Editing a nanobody against an AraC/XylS-type protein from an Opitutae bacterium

A surface that mixes oily side chains with charged ones poses a chemical problem. A binder can gain by shielding the oily parts from water, but it pays for any charge it buries without a partner. The target here, an HTH AraC/XylS-type domain-containing protein from an Opitutae bacterium, presented such a surface, built mostly from helices. The structures and binding effects that follow may be plausible, but all were computed and none was measured.

Target sequence: MVGIIGTVRPYGDGELKWERDDEIGRAVSFIRKNFRKELAIADLIKVSRLNHRKLHRGFVELFGVAPMQFITRTRIEAACDDLLTTSKKLSDIAKENGFYDQSSFTQHFRRQMGITPLKYRKQKGFNYLNYFI

Starting nanobody sequence: EVQLVESGGGLVQAGGSLRLFCAASGFNIIGYSMAWLRQAPGKRREWVALIRFFGITRYADSVKDRFTISRDNAKNTVSLQMNSLKPEDTAIYFCARVFPDKIDLWGQGTQVTVSS

Computed backbone of the complex, before any changes:
Amino acid sequence: MVGIIGTVRPYGDGELKWERDDEIGRAVSFIRKNFRKELAIADLIKVSRLNHRKLHRGFVELFGVAPMQFITRTRIEAACDDLLTTSKKLSDIAKENGFYDQSSFTQHFRRQMGITPLKYRKQKGFNYLNYFI
Amino acid sequence: EVQLVESGGGLVQAGGSLRLFCAASGFNIIGYSMAWLRQAPGKRREWVALIRFFGITRYADSVKDRFTISRDNAKNTVSLQMNSLKPEDTAIYFCARVFPDKIDLWGQGTQVTVSS
Repeated sequence: MVGIIGTVRPYGDGELKWERDDEIGRAVSFIRKNFRKELAIADLIKVSRLNHRKLHRGFVELFGVAPMQFITRTRIEAACDDLLTTSKKLSDIAKENGFYDQSSFTQHFRRQMGITPLKYRKQKGFNYLNYFI
Repeated sequence: EVQLVESGGGLVQAGGSLRLFCAASGFNIIGYSMAWLRQAPGKRREWVALIRFFGITRYADSVKDRFTISRDNAKNTVSLQMNSLKPEDTAIYFCARVFPDKIDLWGQGTQVTVSS
């Protein structure tokens, strides 16, 4: 059973008008579609038609992080999913989620999560994040 | 003020359905992963469902195929459709903002009671 009833619209089946029409929205849509690939600030500048300063300000105002931090956060979230649901090697997870190499991936992961990707996988995620009280 | 407010809880008979809603204010959910958690009497709070910024959903095994998480970015809301409810689903249900797997904002919770 797929668990989705016909009245439910999962995110990602349709883009918001904001994601098409707004400058920051276009950058967000581009990141959502492309975060696993090589991405540069220049790509976001192109799709948003903002200069670097306005792009940065918009991301900080809306999301509390700089654009490259937003991309990294997205990649870490996707890597968490891969760590928990697959047996892929850490080097493959890093590459497939847009990190330069395993070392860079591990460094960013530890910064964001407080533990290594291997430990995160071993403990099955939940115990590390104190979701339970 | 940044907050999450749950609604839609109540009393329902076993086998029934209920839909919970979570309204976010003071921030835009489009850039965040969002989750539902629950706490039954005398038990630890447990993860129920997660919806990622980029669209992937995940469910606890105990609710898989019965519960569906969704988001409406235009209304700034997250919902949880709960079907085939069981007495063991009785709990306070909490909406949460997640990044990357840390919760940095909780709602107050809504009570769901499933009677036999």

Numbering runs sequentially along each chain, without an antibody scheme. In the starting model, all three of the binder's recognition loops met the target. Ser33 in CDR1 hydrogen-bonded to target Glu77. In CDR2, Arg52 and Arg58 formed salt bridges with target Asp81, while Phe53 and Phe54 covered partly nonpolar patches. CDR3 contributed Phe99, Pro100 and Asp101. Each step edited the working design, meaning the best nanobody so far, and was judged against it.

Step 1. Modeling suggested that, upon the CDR1 edits F27W and N28Q, the binder gained affinity for the target. Neither Phe27 nor its replacement held a lasting contact. Asn28 had none either, but the longer Gln28 reached target Leu62. The binder also repositioned, bringing its Ile30 against target Phe63 and its Phe99 against target Gln112. The benefit may have come from this broader fit, and could not be assigned to one edit. Both entered the working design.

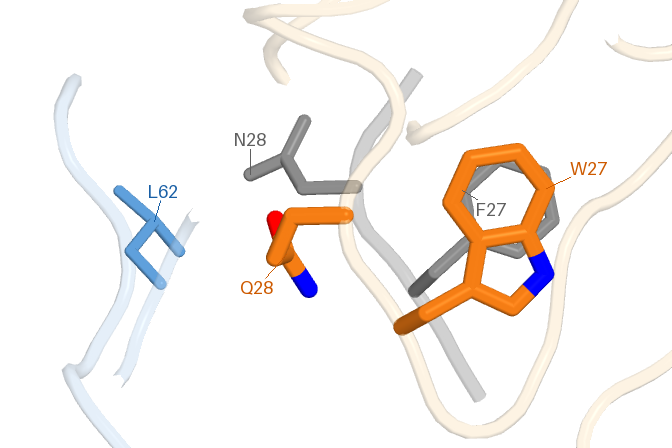
F27W and N28Q are shown with target Leu62, with old side chains in gray, new ones in orange and target residues in blue. Here and below, any dashes link polar atoms that lie close in one sampled model; the text goes by what most predictions agree on, which may be fewer bonds.

Step 2. With R52F in CDR2 and K102S in CDR3, the binder was expected to bind far less tightly. Arg52 had formed salt bridges with target Glu77 and Asp81, whereas Lys102 only grazed target Tyr128 and Leu129. The variant could not be placed reliably on the target. A phenyl ring offers carboxylates neither a positive charge nor a conventional hydrogen bond, making R52F the likelier cause, though the edits were not separated. Both were dropped.

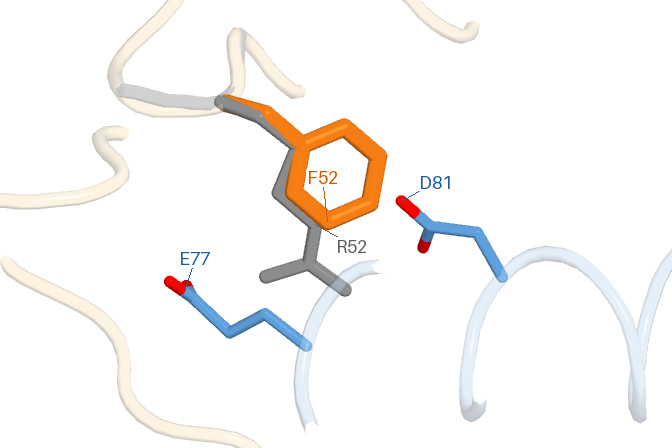
R52F is overlaid on the earlier pose, beside target Glu77 and Asp81.

Step 3. The predicted outcome of the CDR3 edits F99V and I103F for engagement of the target was a large loss. Phe99 had rested against target Arg73, Glu77 and Gln112, and Ile103 against target Phe132. No dependable complex emerged. Valine may have been too short to replace a ring lying against arginine, or the bulkier Phe103 may have crowded its surroundings. Neither edit was kept.

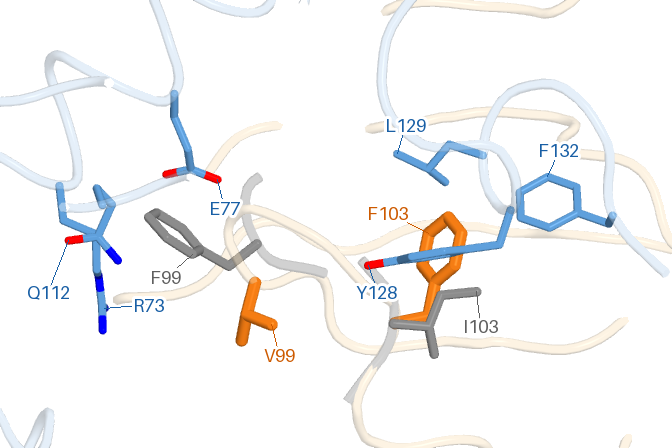
F99V and I103F are overlaid on the earlier pose, with target Arg73, Glu77, Gln112 and Phe132.

Step 4. Modeling suggested that, upon S33A in CDR1, the binder lost much of its affinity. Ser33 had hydrogen-bonded to target Glu77, and with alanine the binder's placement became uncertain. Because the edit removed only a hydroxyl group, it pointed to that bond as an anchor, probably helping to satisfy the carboxylate where water was displaced. Serine stayed.

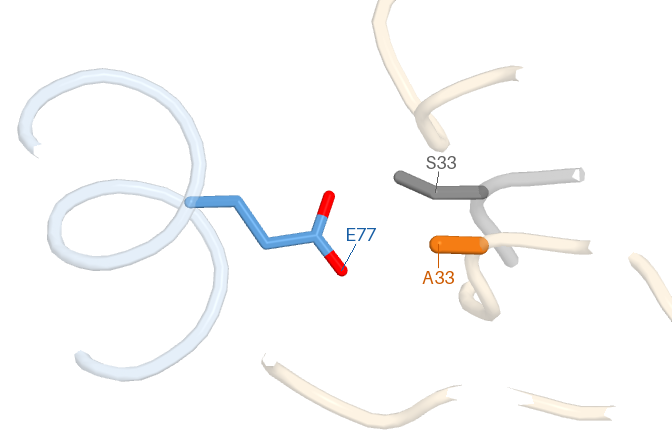
S33A is shown beside target Glu77.

Step 5. With F54N in CDR2, the binder was expected to bind far more weakly. Phe54 had lain against target Phe35, Thr74, Glu77 and Ala78, and the variant had no convincing bound arrangement. A small polar amide was presumably a poor cover for the ring and methyl groups in this patch. The edit was discarded.

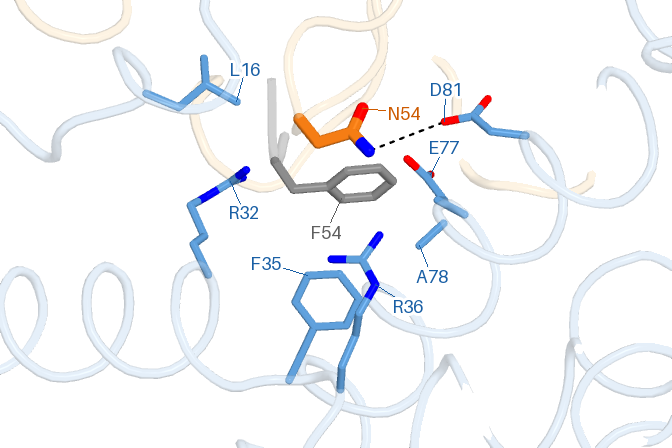
F54N is shown among target residues including Phe35, Glu77 and Ala78.

Step 6. The computed outcome of F53Q and F54D, both in CDR2, was a severe loss of engagement. Phe53 had nestled among target Val28, Arg32, Phe70 and Thr74, next to the patch covered by Phe54. With both rings replaced by polar groups, the model gave no trustworthy placement. Lost nonpolar burial was a reasonable explanation, although the share due to position 53 remained unknown. Both phenylalanines stayed.

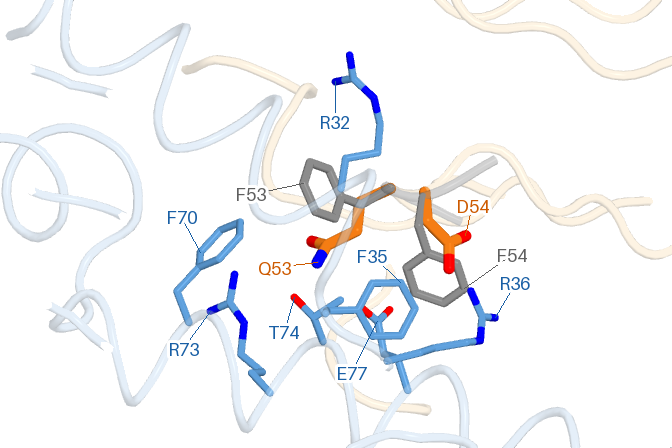
F53Q and F54D are overlaid on the earlier pose, with target Arg32, Phe35, Phe70, Thr74 and Glu77.

Step 7. Modeling suggested that, upon R52H in CDR2, the binder's affinity fell steeply. Arg52 had paired with target Glu77 and Asp81, and no credible complex formed in its absence. Histidine can donate a hydrogen bond, but it is shorter and mostly neutral, so it may have failed to reach and satisfy these acids. The working design was unchanged.

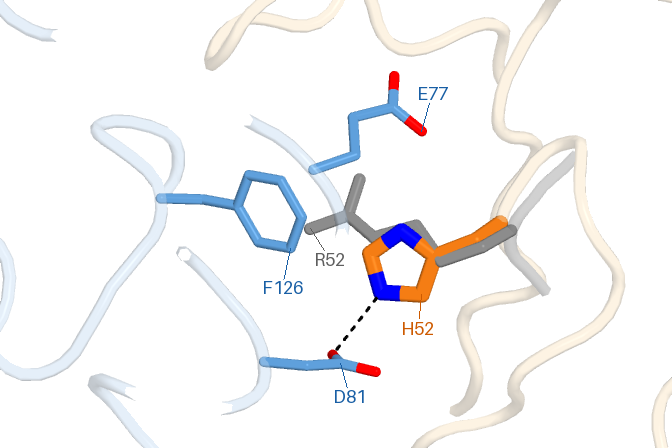
R52H is shown with target Glu77, Asp81 and Phe126.

Step 8. With I30D in CDR1, the binder was expected to bind more tightly. Ile30 had leaned on target Phe63, whereas Asp30 formed salt bridges with target Arg20 and Arg32. As the binder resettled, its Arg52 fitted more closely against target Asp81, and its Asp101 lost some contact with target Tyr120 while keeping the hydrogen bond. Complementing the nearby positive charges was apparently worth more than the nonpolar contact given up. I30D joined the working design.

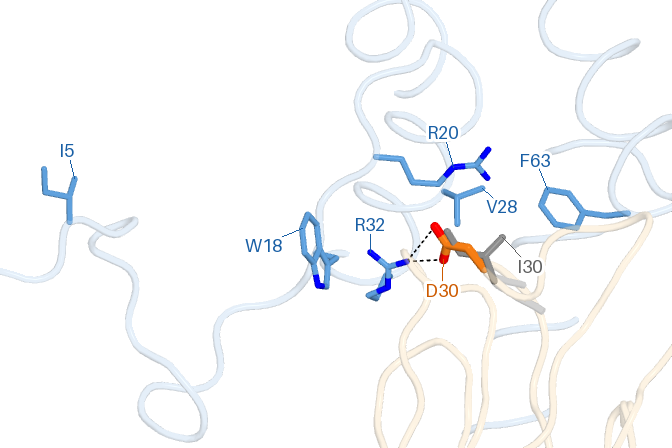
I30D is shown with target residues including Arg20, Arg32 and Phe63.

Step 9. The predicted outcome of F54E in CDR2 for engagement of the target was a large loss. The ring's contacts with target Phe35, Thr74, Glu77 and Ala78 were gone, and the model settled on no reliable alternative. Glutamate probably suffered twice, by bringing charge onto a nonpolar patch and by approaching the like charge of target Glu77. The edit was set aside.

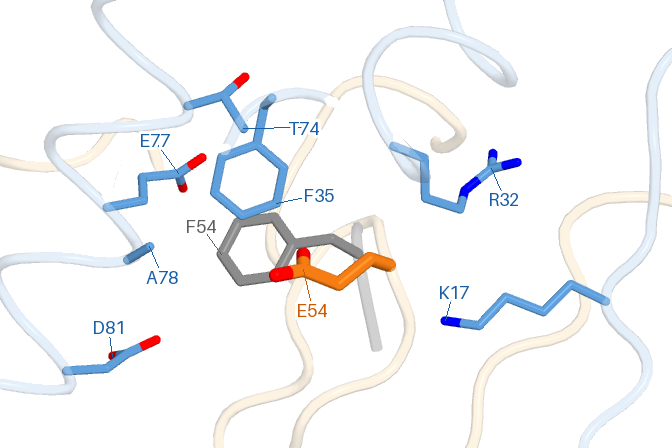
F54E is overlaid on the earlier pose, with target residues including Phe35, Thr74, Glu77 and Ala78.

Step 10. Modeling suggested that, upon R52D in CDR2, the binder lost a great deal of affinity. Arg52 had both lain against and ion-paired with target Glu77 and Asp81, and the variant's position on the target was unresolved. Aspartate is short, cannot donate a hydrogen bond when ionized, and would be expected to repel both acids. It was not adopted.

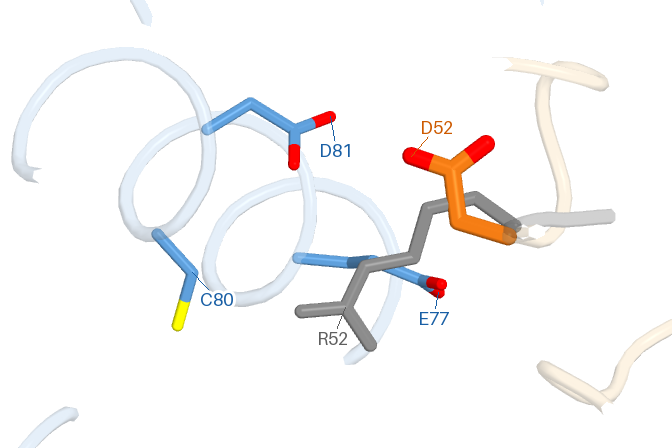
R52D is shown with target Glu77, Cys80 and Asp81.

Step 11. With L50F and F54W in CDR2, the binder was expected to bind about as tightly as before. Leu50 had only brushed target Asp81, while Phe50 reached target Ile133. Trp54 covered the same target residues as Phe54, suggesting room for a larger ring. However, the binder moved, losing the salt bridge from its Asp30 to target Arg32, the hydrogen bond from its Tyr32 to the backbone of target Leu62, and the close fit of its Arg52 against target Asp81. Gains and losses may have cancelled, and neither edit was kept.

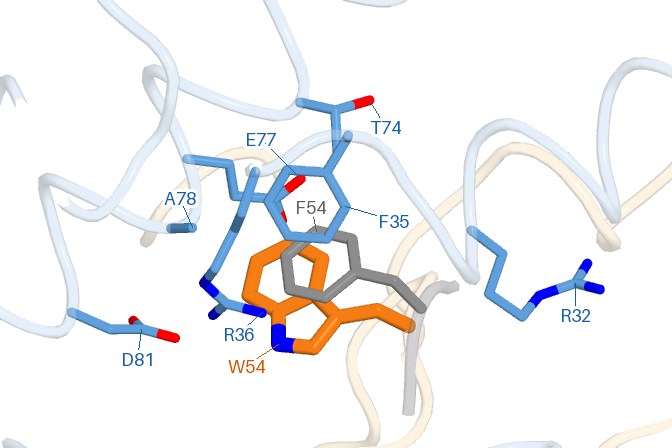
F54W is shown with target residues including Phe35, Thr74, Glu77 and Ala78.

Step 12. The modeled outcome of S33D in CDR1 was a sharp loss of engagement. Ser33 had supplied a hydrogen bond to target Glu77, and the variant could not be docked with any assurance. Aspartate would set one carboxylate against another. Taken with S33A, this suggested that the position needed a hydrogen-bond donor, and that polarity alone was not enough. Serine again stayed.

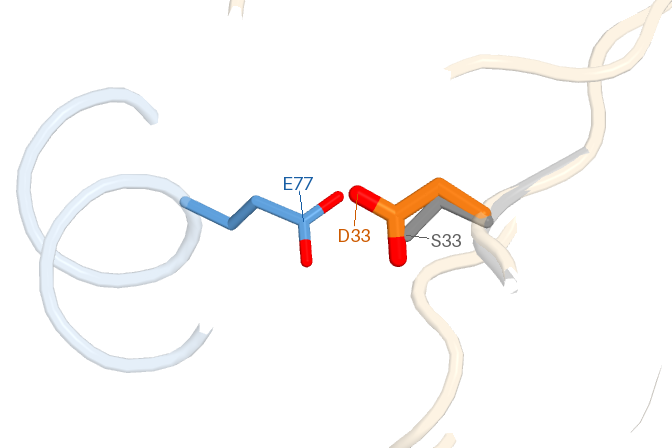
S33D is overlaid on the earlier pose, beside target Glu77.

Step 13. Modeling suggested that, upon Y32F in CDR1 and F54I in CDR2, the binder roughly retained its affinity. Lacking tyrosine's hydroxyl, Phe32 gave up the bond to the backbone of target Leu62, but stayed against target Phe63 and added target Arg73. Ile54 kept only target Phe35 from the former patch. In the adjusted complex, the backbone of binder Gly31 hydrogen-bonded to target Arg73, while binder Arg52 fitted less closely against target Asp81. Nonpolar character thus seemed to matter more than aromaticity at position 54, at least in this pairing. The edits were not carried forward.

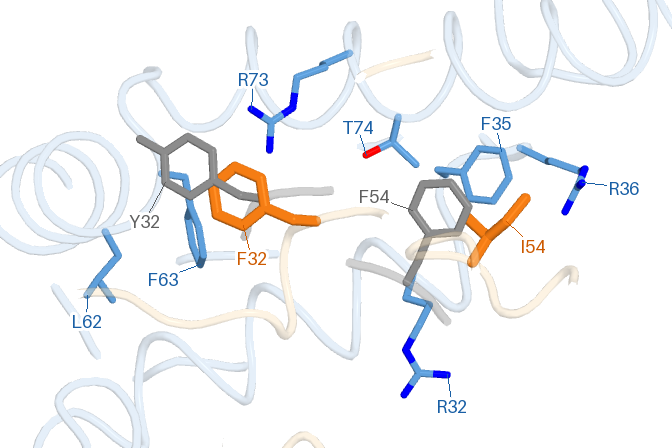
Y32F and F54I are shown with target residues including Phe35, Leu62, Phe63 and Arg73.

Step 14. With Y32P in CDR1 and L50E in CDR2, the binder was expected to bind much less tightly. Tyr32 had engaged target Phe63 and the backbone of target Leu62, and Leu50 had sat at the fringe of target Asp81. No well-defined complex was found. Proline removed the aromatic ring and may have distorted the loop, while glutamate brought negative charge near an acid. Either could have been responsible, and both were dropped.

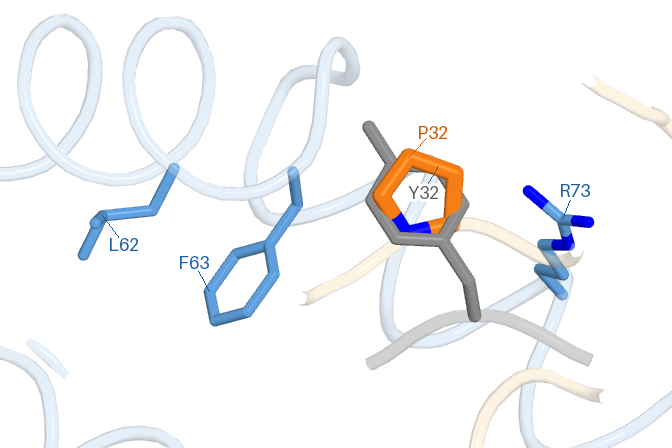
Y32P is shown with target Leu62, Phe63 and Arg73.

Step 15. The predicted outcome of L50R in CDR2 and D101G in CDR3 was a large loss of engagement. Leu50 had made only glancing contact with target Asp81, while Asp101 hydrogen-bonded to target Tyr120. The variant's binding mode was left in doubt. Glycine removed that bond and may have loosened CDR3, and arginine may have fitted poorly despite the nearby acid. The causes could not be separated, and neither edit was retained.

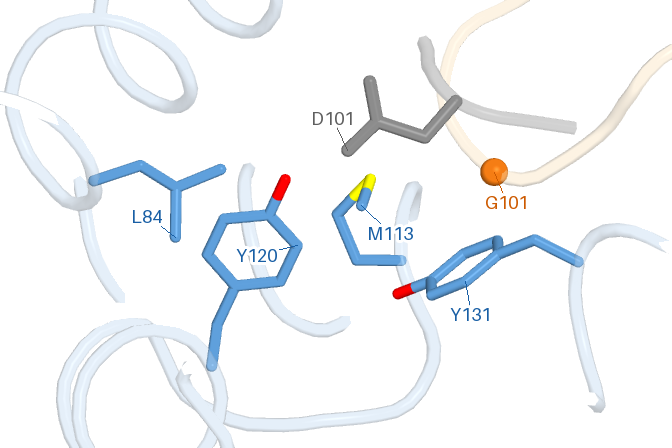
D101G is overlaid on the earlier pose, with target Leu84, Met113, Tyr120 and Tyr131.

Step 16. Modeling suggested that, upon G31F in CDR1, the binder lost affinity. Gly31 had lain just within reach of target Val28, Phe63 and Phe70, and the new ring pressed against target Gly25, Val28 and Phe63. The binder shifted, however, and its Asp30 exchanged the salt bridge with target Arg32 for a backbone hydrogen bond. Making room for the ring may have cost more than the added contact returned. Glycine stayed.

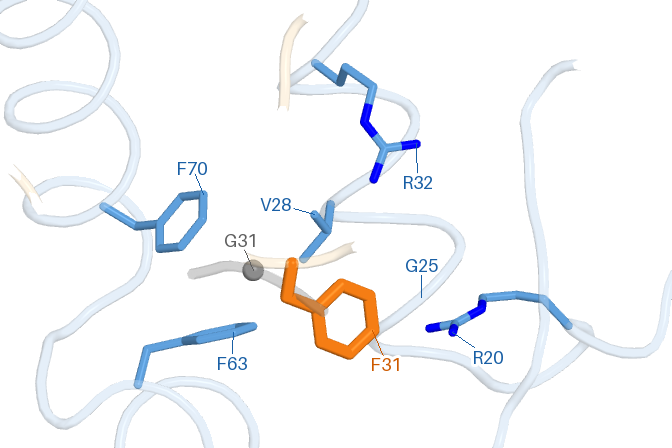
G31F is shown with target residues including Gly25, Val28, Arg32 and Phe63.

Step 17. With R52Y in CDR2 and P100W in CDR3, the binder was expected to bind more tightly. Tyr52 gave up arginine's salt bridges but still lay against target Glu77 and Asp81, hydrogen-bonding to the latter. Positive charge was therefore dispensable in this pairing, and the earlier variants suggested that reach and a donor group were what counted. Pro100 had touched target Glu77, Cys80 and Met113. Trp100 spread across target Thr72, Arg73, Ile76, Gln112 and Met113, and its backbone bonded to target Glu77, plausibly through the amide hydrogen that proline lacks.

As the complex rearranged, the backbone of binder Gly31 bonded to target Arg73, and binder Arg58 and Asp101 reached target Thr85 and Cys80, respectively. Binder Phe54 drew away from target Thr74, and binder Phe99 from target Glu77. Neither edit could be credited alone, and both entered the working design.

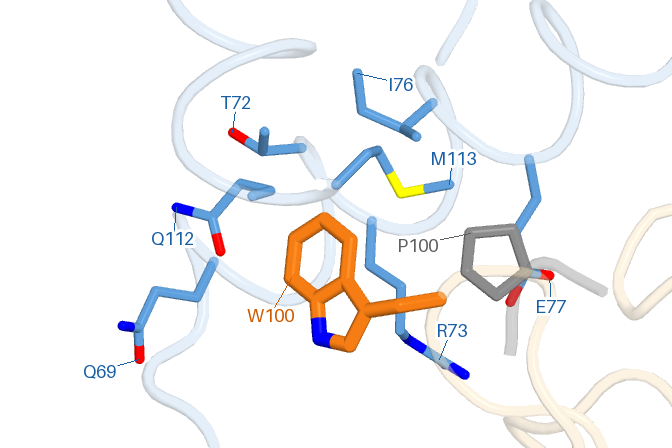
P100W is shown with target residues including Thr72, Arg73, Ile76, Glu77, Gln112 and Met113.

Step 18. The computed outcome of L50I in CDR2 and F99L in CDR3 for engagement of the target was a loss. Leu50 had by now been skimming target Tyr128, and Ile50 made no persistent contact. Leu99 still met target Arg73, though without an aromatic face. The binder moved so that its Ala74, Asp101 and Lys102 touched target Trp18, Phe126 and Tyr128, respectively, but its Tyr52 lost both the contact with target Glu77 and the bond to target Asp81. Those central interactions probably outweighed the additions. Both edits were dropped.

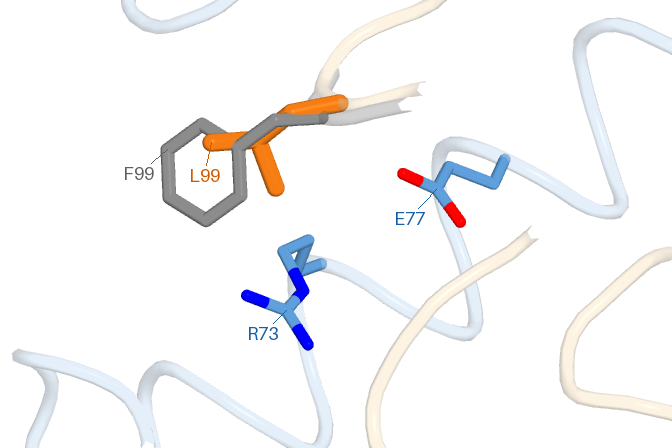
F99L is shown with target Arg73 and Glu77, with the earlier binder overlaid on the new pose.

The best design overall came from step 17 and carried F27W, N28Q, I30D, R52Y and P100W. It was predicted to bind far better than the starting nanobody, with a well-defined interface in which framework residues Arg44, Glu46 and Trp47 also met the target's C-terminal helix.

Final nanobody sequence: EVQLVESGGGLVQAGGSLRLFCAASGWQIDGYSMAWLRQAPGKRREWVALIYFFGITRYADSVKDRFTISRDNAKNTVSLQMNSLKPEDTAIYFCARVFWDKIDLWGQGTQVTVSS

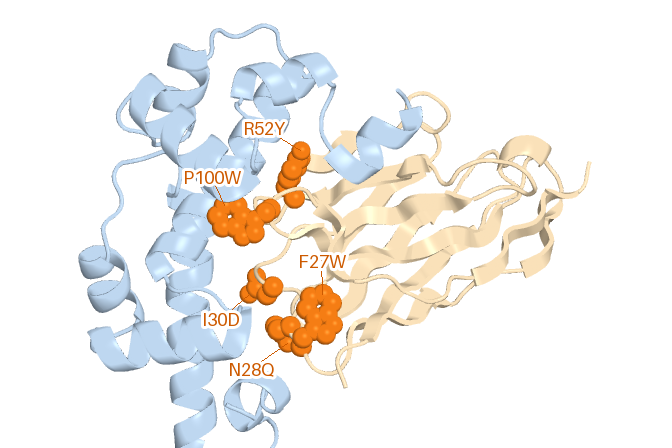
The whole final complex is shown with the target in pale blue, the binder in pale orange and the side chains that differ from the start as orange spheres.

For this target, the predictions favored hydrogen-bond donors facing its Glu77 and Asp81: serine at binder position 33 and a long donor at 52, either arginine or, alongside Trp100, tyrosine. Binder Arg58 supplied a further salt bridge to Asp81 but was never varied. Near the target's Arg32, they favored aspartate at binder position 30.

Around these polar anchors, the predictions favored nonpolar cover: a hydrophobic side chain at binder position 54 against target Phe35, and tryptophan at 100 against target Ile76 and Met113. They also supported keeping binder Phe53 by target Val28 and Phe70, a ring at 32 by target Phe63, Phe99 by target Arg73, and Asp101 bonded to target Tyr120, although all of these, like position 100, were changed only in paired edits. They disfavored acids at 33, 52 or 54, removal of the hydroxyl at 33, a short side chain at 52, a polar one at 54, and a bulky ring at 31. Added contact tended to bring no predicted gain when it displaced an established salt bridge or hydrogen bond elsewhere on the binder.